The binder covers a mixed surface of helices and loops on the ATPase AAA-type core domain-containing protein from Agrilactobacillus, where aliphatic and aromatic side chains lie among charged and polar ones. Every structure and binding outcome here comes from prediction, and none is measured.

Target sequence: MNIALIGPHGVGKTILGKAAAKLTNLNYFSIDEARSQYFIKYGYDPRQAEQYIRQNDTVALFRYWKPYAIATMKEILPAKDSTLFDLGSGILIDPTDDEVADIQDLTAATNTRMILMLPSTDLATNKQILLKQGIYTEITEKFLTHYLSHHITKYIFYTEGHTKAENIDRLVTMIRDIQAV

Starting minibinder, 75 residues: QRERDEERIEEAKGEIARIIFRIPFGGPTMLILQIARKLKPENAEEVLRALEEAVERYDGEELEAAIRELLERLR

The predicted pose of the binder on its target:
């Protein structure tokens, strides 16, 4: 069985995910750390990304990255077992119904359970917490407000109100509960 | 004058795009994208030098901290 983490930047996916993977004897894999290796393989053009950065069009940049991130998932998820995948936040910017279905089919076919990580159930609280992290952007806003990003999985982990150590233990417990089903 | 200023900003953003490609995507990348929005003709060269130095010297949490400090200076 595999675990996949998604969530907005600043929610603690990497810190919590690495610690939880170690404590549950899962390998850790970050799609963001593999980006250049796999994206180039699929025909990614850095010059196109450069144009979006020059335009200050972060939404267009993440939309450009999305199909390459999905292609990476389609190669990596079948190839790994006993792995916690850190999938970042960009793969679900403005997802279509077809993209959500493809991701759900892929996770089902690869025995992977997706966990959505958020600070809170409350949108205003989420904005406040992520603003304090200094990386709140239009990407963060889209992730927090887009229905399909919130409903791609039934497993939702809320970080608010806990220390880092408490959240590591809580995430480990959720992973073990998922593994026992 | 305005055209030269715009060219300096555009060139700096191009260099920022190359920096982003060299590092893992994550918190540092998001912070660098915010820095790109705050570029001005008078600070572009200094900002680029600071970003290049940070990427050369640091990784992980230290890189994120260095970039966050740079962003705060650009308020």
């Amino acid at each position: 069985m595999n675990i996949a983490l998604i969530g907005p930047h600043g929610v603690g996916k990497t810190i919590l995910g690495k610690a939880a993977a170690k404590l549950t004897n899962l390998n850790y894999f970050s799609i963001d750390e593999a980006r250049s290796q796999y994206f180039i393989k699929y025909g990614y053009d850095p010059r196109q990304a450069e144009q979006y950065i020059r335009q200050n069009d972060t939404v267009a940049l993440f939309r450009y990255w999305k199909p390459y991130a999905i292609a990476t998932m389609k190669e990596i998820l079948p190839a790994k077992d006993s792995t916690l995948f850190d999938l970042g936040s960009g793969i679900l910017i403005d997802p279509t119904d077809d993209e959500v279905a493809d991701i759900q089919d892929l996770t089902a076919a690869t025995n992977t359970r997706m966990i959505l990580m958020l600070p809170s159930t409350d949108l205003a609280t989420n904005k406040q917490i992520l603003l304090k992290q200094g990386i709140y952007t239009e990407i963060t806003e889209k992730f927090l407000t887009h229905y399909l990003s919130h409903h791609i999985t039934k497993y939702i982990f809320y970080t608010e109100g806990h220390t880092k150590a408490e959240n590591i233990d809580r995430l480990v417990t959720m992973i073990r509960d998922i593994q026992a089903v | 004058q305005r055209e030269r200023d715009e060219e300096r900003i555009e060139e700096a953003k191009g260099e920022i795009a190359r920096i982003i490609f060299r590092i893992p995507f994550g918190g540092p990348t998001m912070l660098i994208l915010q820095i790109a929005r705050k570029l001005k003709p008078e600070n572009a060269e200094e900002v680029l030098r600071a970003l290049e130095e940070a990427v050369e010297r640091y990784d992980g949490e230290e890189l994120e901290a260095a970039i966050r400090e740079l962003l705060e200076r650009l308020r």

At the start, binder helix 1 runs along target E50, I53 and R54, and the following loop meets target D32, E33 and R35. Helix 2 lays M30, L31 and L33 against a patch that includes target L61, F62 and I135. Each variant is built on the best design so far, the incumbent, and compared with it.

The F25S+R37A variant outperforms the starting design in predicted binding. In the binder loop, F25 lies against target H9, D32, R35, F62 and W65, whereas serine only grazes E33. On helix 2, alanine gives up the arginine's hydrogen bonds to target N56 and T58 and its salt bridge with E138. Binder M30 picks up target I139, but the changes are mostly losses and do not explain the gain. Both mutations carry forward.

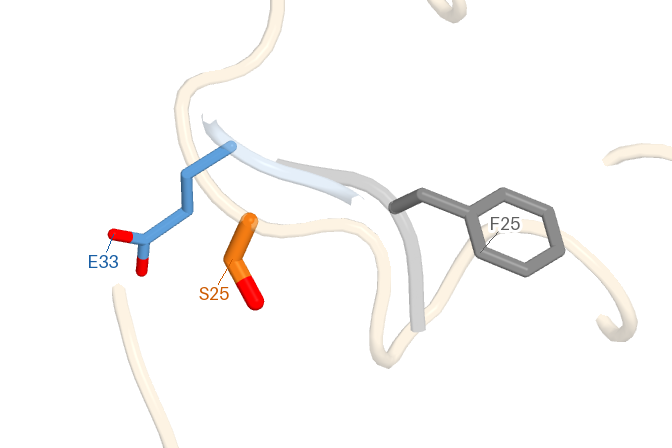
F25S near target E33, with the old binder overlaid on the new pose, the old side chain gray, the new one orange and target residues blue. Only one of the repeated predictions is pictured each time, with dashes for its possible hydrogen bonds; some don't hold up in repeat predictions, and the text doesn't count them.

The K13V variant is predicted to associate about as readily as the incumbent. On helix 1, lysine rests on target R54 and hydrogen-bonds to N56. Valine loses that bond but touches E50 and I53 as well as R54. Elsewhere, the binder loop gains hydrogen bonds while both helices shed some packing, so the changes plausibly cancel. K13 stays.

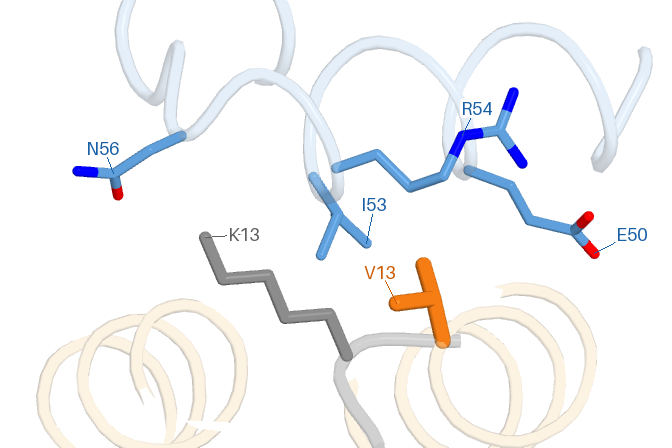
K13V beside target E50, I53, R54 and N56.

K13L+R68P on the binder: predicted binding down against the incumbent. Leucine keeps the contact with target R54 but cannot hydrogen-bond to N56. On helix 4, proline removes the arginine's bond to the backbone of target Q133 and, lacking an amide hydrogen, may also disturb the helix. Either mutation could be responsible, and neither is kept.

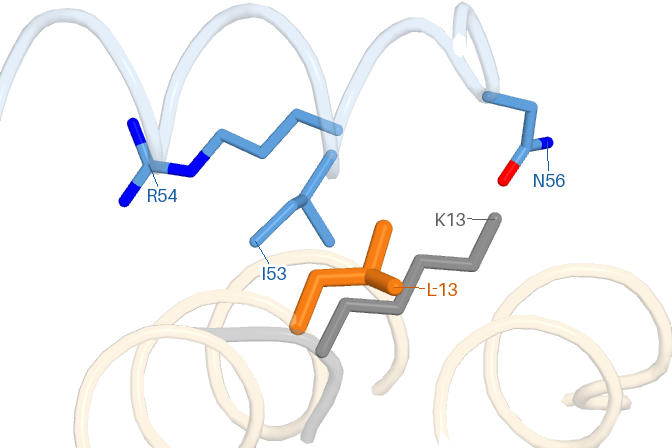
K13L with target I53, R54 and N56.

Following S25F+I67L, the modelled complex is less stable. The restored loop phenylalanine again covers target D32, R35, F62 and W65, while binder position 67, on helix 4, makes no lasting contact with either side chain. This hints that the ring's extra packing comes at a cost, although I67L could be acting through the binder's fold. The incumbent stands.

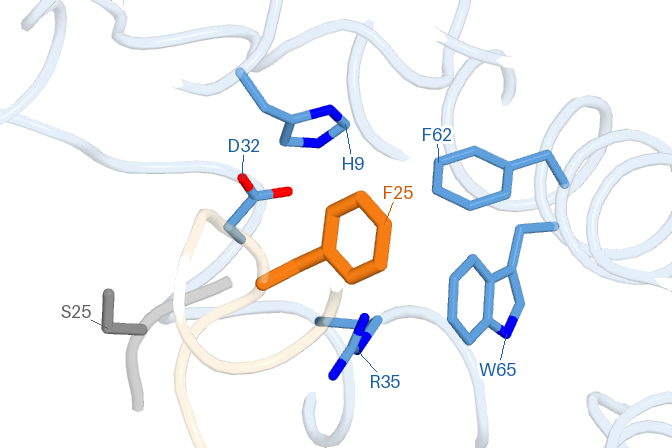
S25F among target H9, D32, R35, F62 and W65, with the old binder overlaid on the new pose.

Applied to this binder, K13E+A17Q+S25N+A37T is predicted to be strongly detrimental to binding. The variant cannot be placed reliably, so only the old contacts offer clues. Binder A17 sits against target E50 and I53, where glutamine may not fit, and K13E reverses the charge of the side chain that bonds to target N56. Binder S25 and A37 have only glancing contacts to lose. All four mutations are dropped, with the cause unresolved.

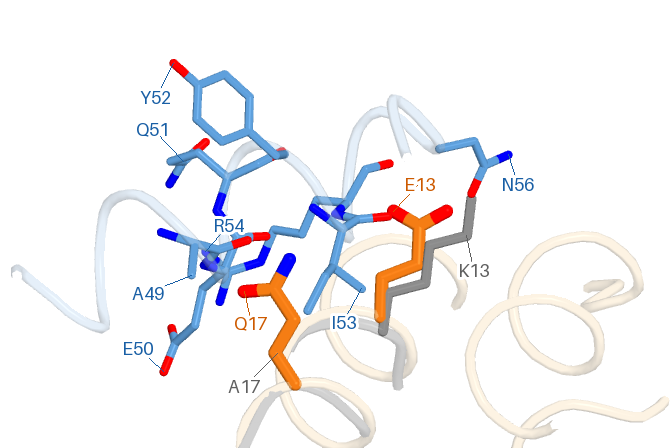
A17Q and K13E superposed on the incumbent's pose, with target A49 through R54 and N56.

The short version for L33D: binding is expected to be far worse. From helix 2, leucine nestles against target I53, L61 and F62, and the aspartate variant finds no dependable pose. The likely reason is that a carboxylate must shed water to enter this nonpolar patch and receives no compensating partner there. L33 stays.

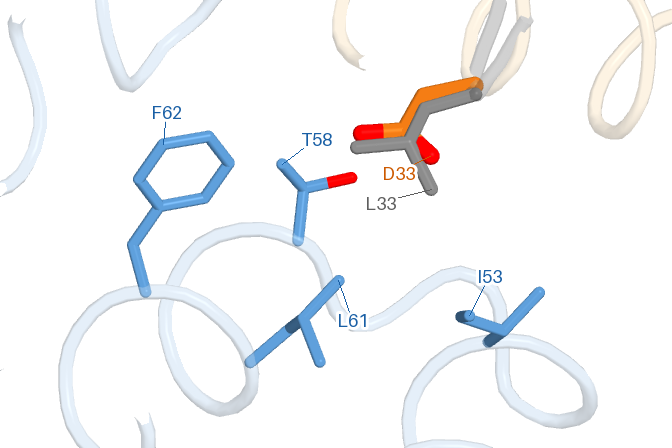
L33D superposed on the incumbent's pose, with target I53, T58, L61 and F62.

The E10S variant's computed binding surpasses the incumbent's. On helix 1, glutamate leans on target R54 without forming a salt bridge, despite their opposite charges. Serine hydrogen-bonds to R54 through both its backbone and its side chain. A short hydroxyl side chain apparently suits this spacing better than a long, flexible acid. E10S joins the incumbent.

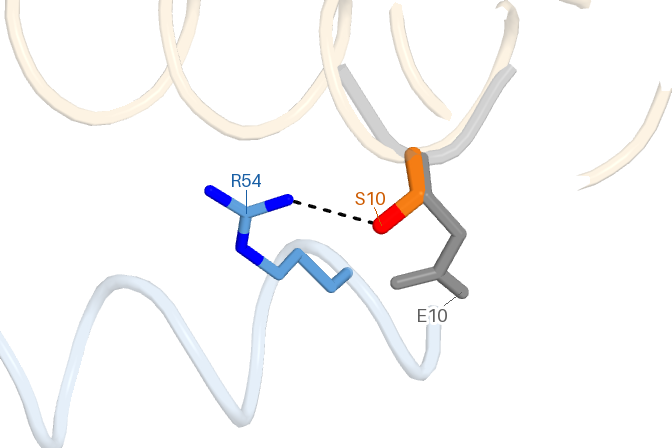
E10S next to target R54.

The A17L+M30R variant is predicted to associate far less readily than the incumbent, and its placement is uncertain. Binder M30 normally lies against target H9, F62 and T137, a partly aromatic site that may tolerate a charge poorly. A17L adds bulk where helix 1 meets target E50 and I53. Either could disrupt the interface, and both are discarded.

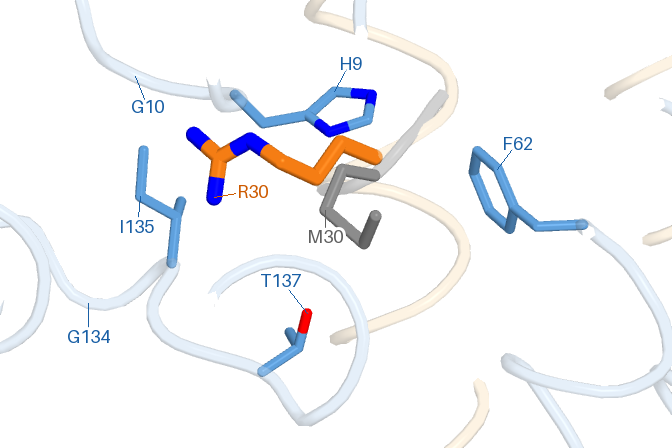
M30R superposed on the incumbent's pose, with target H9, G10, F62, G134, I135 and T137.

E11R+R75K on the binder: predicted binding essentially flat. Position 11, on helix 1, has no persistent target partner with either charge. At the binder's C-terminus, R75 only brushes target G134, and lysine loses that touch. So little changes at the interface that a neutral result is reasonable. Neither mutation carries forward.

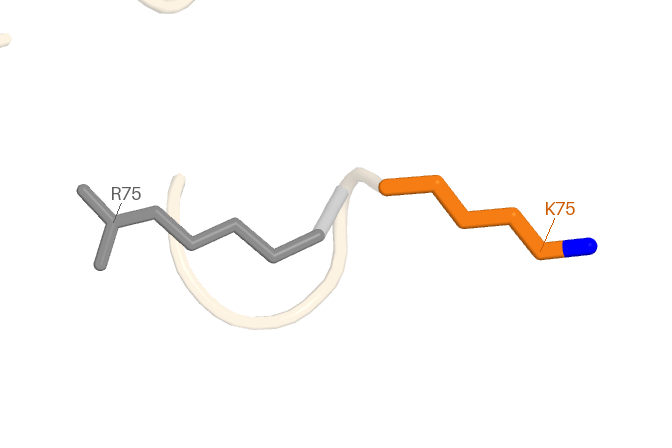
R75K, with the old binder overlaid on the new pose and no target residue near enough to draw.

Following K13N+A17L+R18L+P24L, the complex is predicted to be much less stable, and no trustworthy pose emerges. On helix 1, the mutations remove the lysine that bonds to target N56 and the arginine that pairs with target E50. The loop loses a stiffening proline near target E33. Binder position 17 is again enlarged in a variant that fares badly, which suggests crowding without isolating it. The incumbent is unchanged.

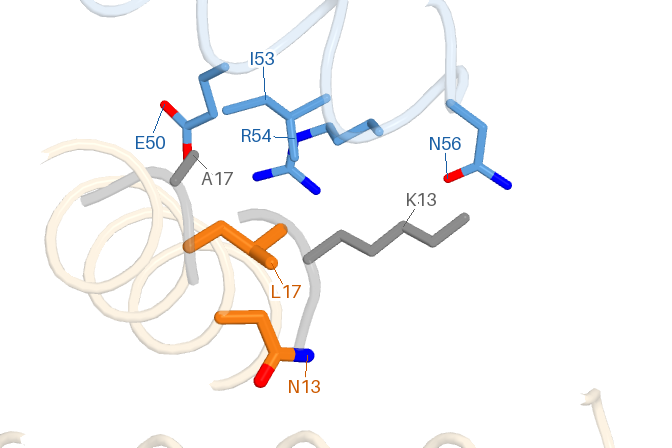
A17L and K13N superposed on the incumbent's pose, with target E50, I53, R54 and N56.

In this binder, L33V is predicted to be detrimental to binding. Leucine reaches target I53 and L61, whereas the shorter valine meets T58 instead. The penalty is milder than with aspartate, suggesting that nonpolar character matters here and that reach matters too. Valine's weaker preference for helices may add to the cost. Leucine is retained.

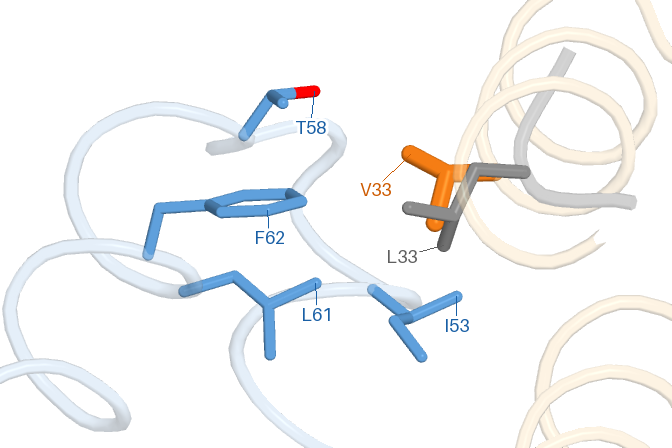
L33V among target I53, T58, L61 and F62.

In short, F21E is expected to improve binding. The phenylalanine on helix 1 rests on target S36, I40 and Y44. Glutamate lies against Y44 and P46 and hydrogen-bonds to the tyrosine, which a phenyl ring cannot do in the same way. Binder S25 also gains hydrogen bonds to target D32 and R35, so some of the benefit may come from a better-seated loop. This variant becomes the incumbent.

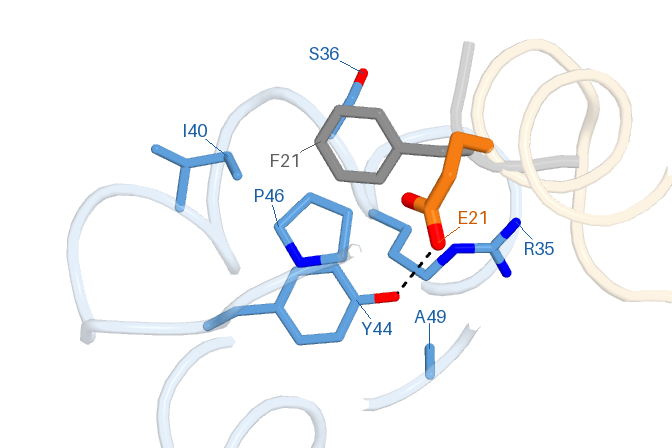
F21E with target R35, S36, I40, Y44, P46 and A49.

The L33N variant's predicted binding falls far below the incumbent's. Without the leucine against target I53, L61 and F62, the binder again has no reliable placement. Asparagine is uncharged and not much smaller than leucine, so polarity alone seems enough to spoil this contact, in line with the aspartate and valine results. The mutation is dropped.

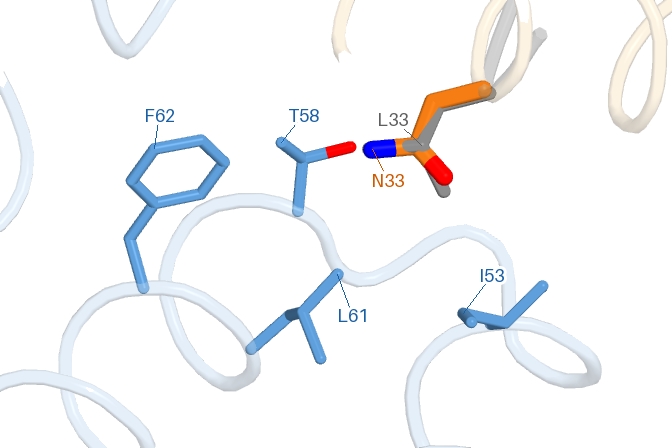
L33N superposed on the incumbent's pose, with target I53, T58, L61 and F62.

The K13E+E21T+G27Y+E61Q variant is computed to associate far less readily than the incumbent, with no clear pose to inspect. The helix 1 mutations put the bonds to target N56 and Y44 at risk. G27Y adds a large ring to helix 2 near target H9, and E61Q neutralizes the helix 4 partner of target K164. Their effects cannot be separated, and none is kept.

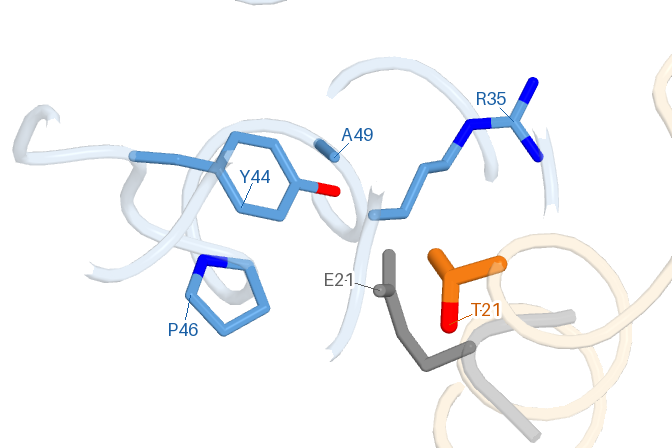
E21T superposed on the incumbent's pose, with target R35, Y44, P46 and A49.

L31F on the binder: predicted binding about level with the incumbent. Leucine and phenylalanine at this helix 2 position both rest on target I135, which seems to accept either nonpolar shape. The ring finds no new partner, and the salt bridge from binder E61 to target K164 disappears. The mutation is not adopted from this variant.

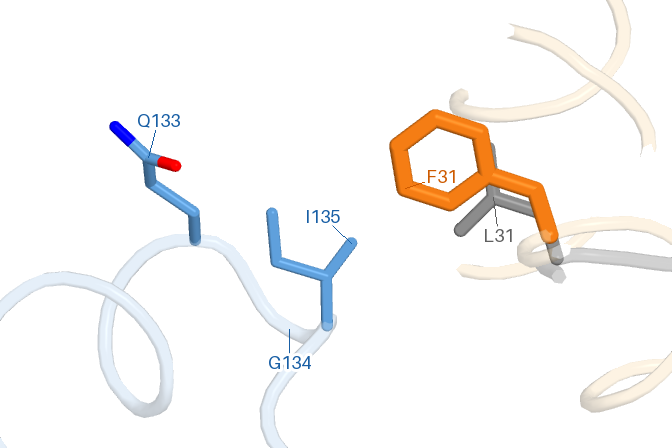
L31F beside target Q133, G134 and I135.

Following A12V+G27K+L31F+E52R, the modelled complex is more stable. Where binder G27 merely skims target H9, lysine lies against G10 and I135, probably using the hydrocarbon part of its side chain. Binder F31 stays on I135, while V12 on helix 1 and R52 on helix 3 make no lasting target contact. Binder R75 gains a bond to the backbone of target G134, and helix 4 lets go of target I15, Q133 and K164. G27K is a plausible contributor, since L31F alone is neutral, but no variant isolates it. All four carry forward.

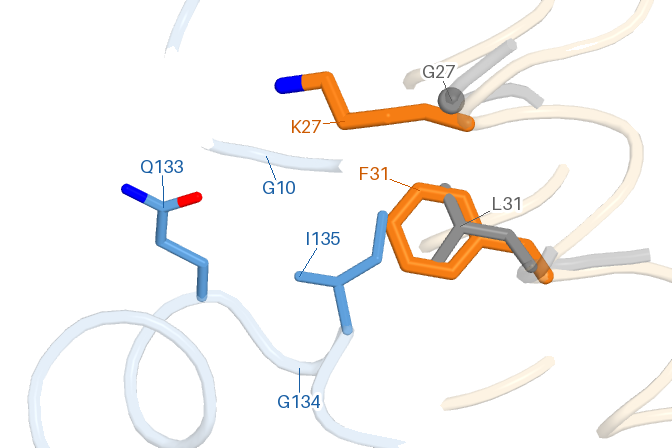
L31F and G27K with target G10, Q133, G134 and I135.

The best design overall is therefore E10S+A12V+F21E+F25S+G27K+L31F+R37A+E52R. Its predicted binding is far better than the starting design's, and its interface is modelled with confidence.

Final sequence: QRERDEERISEVKGEIARIIERIPSGKPTMFILQIAAKLKPENAEEVLRALREAVERYDGEELEAAIRELLERLR

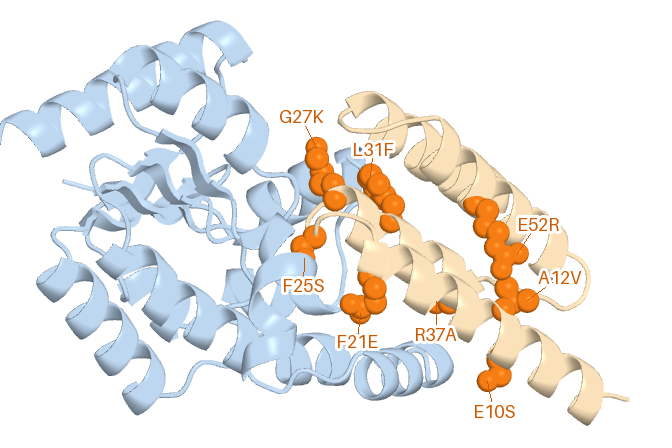
The whole final complex, with the target pale blue, the binder pale orange and side chains that differ from the start as orange spheres.

For this target, the predictions favor a nonpolar face on binder helix 2, supported by hydrogen bonds from helix 1 and the loop. The clearest preference is for leucine at binder position 33, against target I53, L61 and F62. Nearby, binder M30 covers target H9, F62 and T137, and position 31 can offer either leucine or phenylalanine to target I135. On helix 1, single mutations support serine at 10 for target R54 and glutamate at 21 for target Y44. In the final design, that glutamate also forms a salt bridge with target R35. Binder position 13 accepts lysine or valine.

Less certainly, because the evidence comes from combined mutations, the predictions favor a binder with a small residue at 17, arginine at 18 facing target E50, serine at 25 beside target D32, and lysine at 27 against target G10 and I135. They argue most directly against a polar or shorter side chain at binder position 33. They also suggest caution with bulk at 17, charge at 30, glutamate at 13 and proline in helix 4.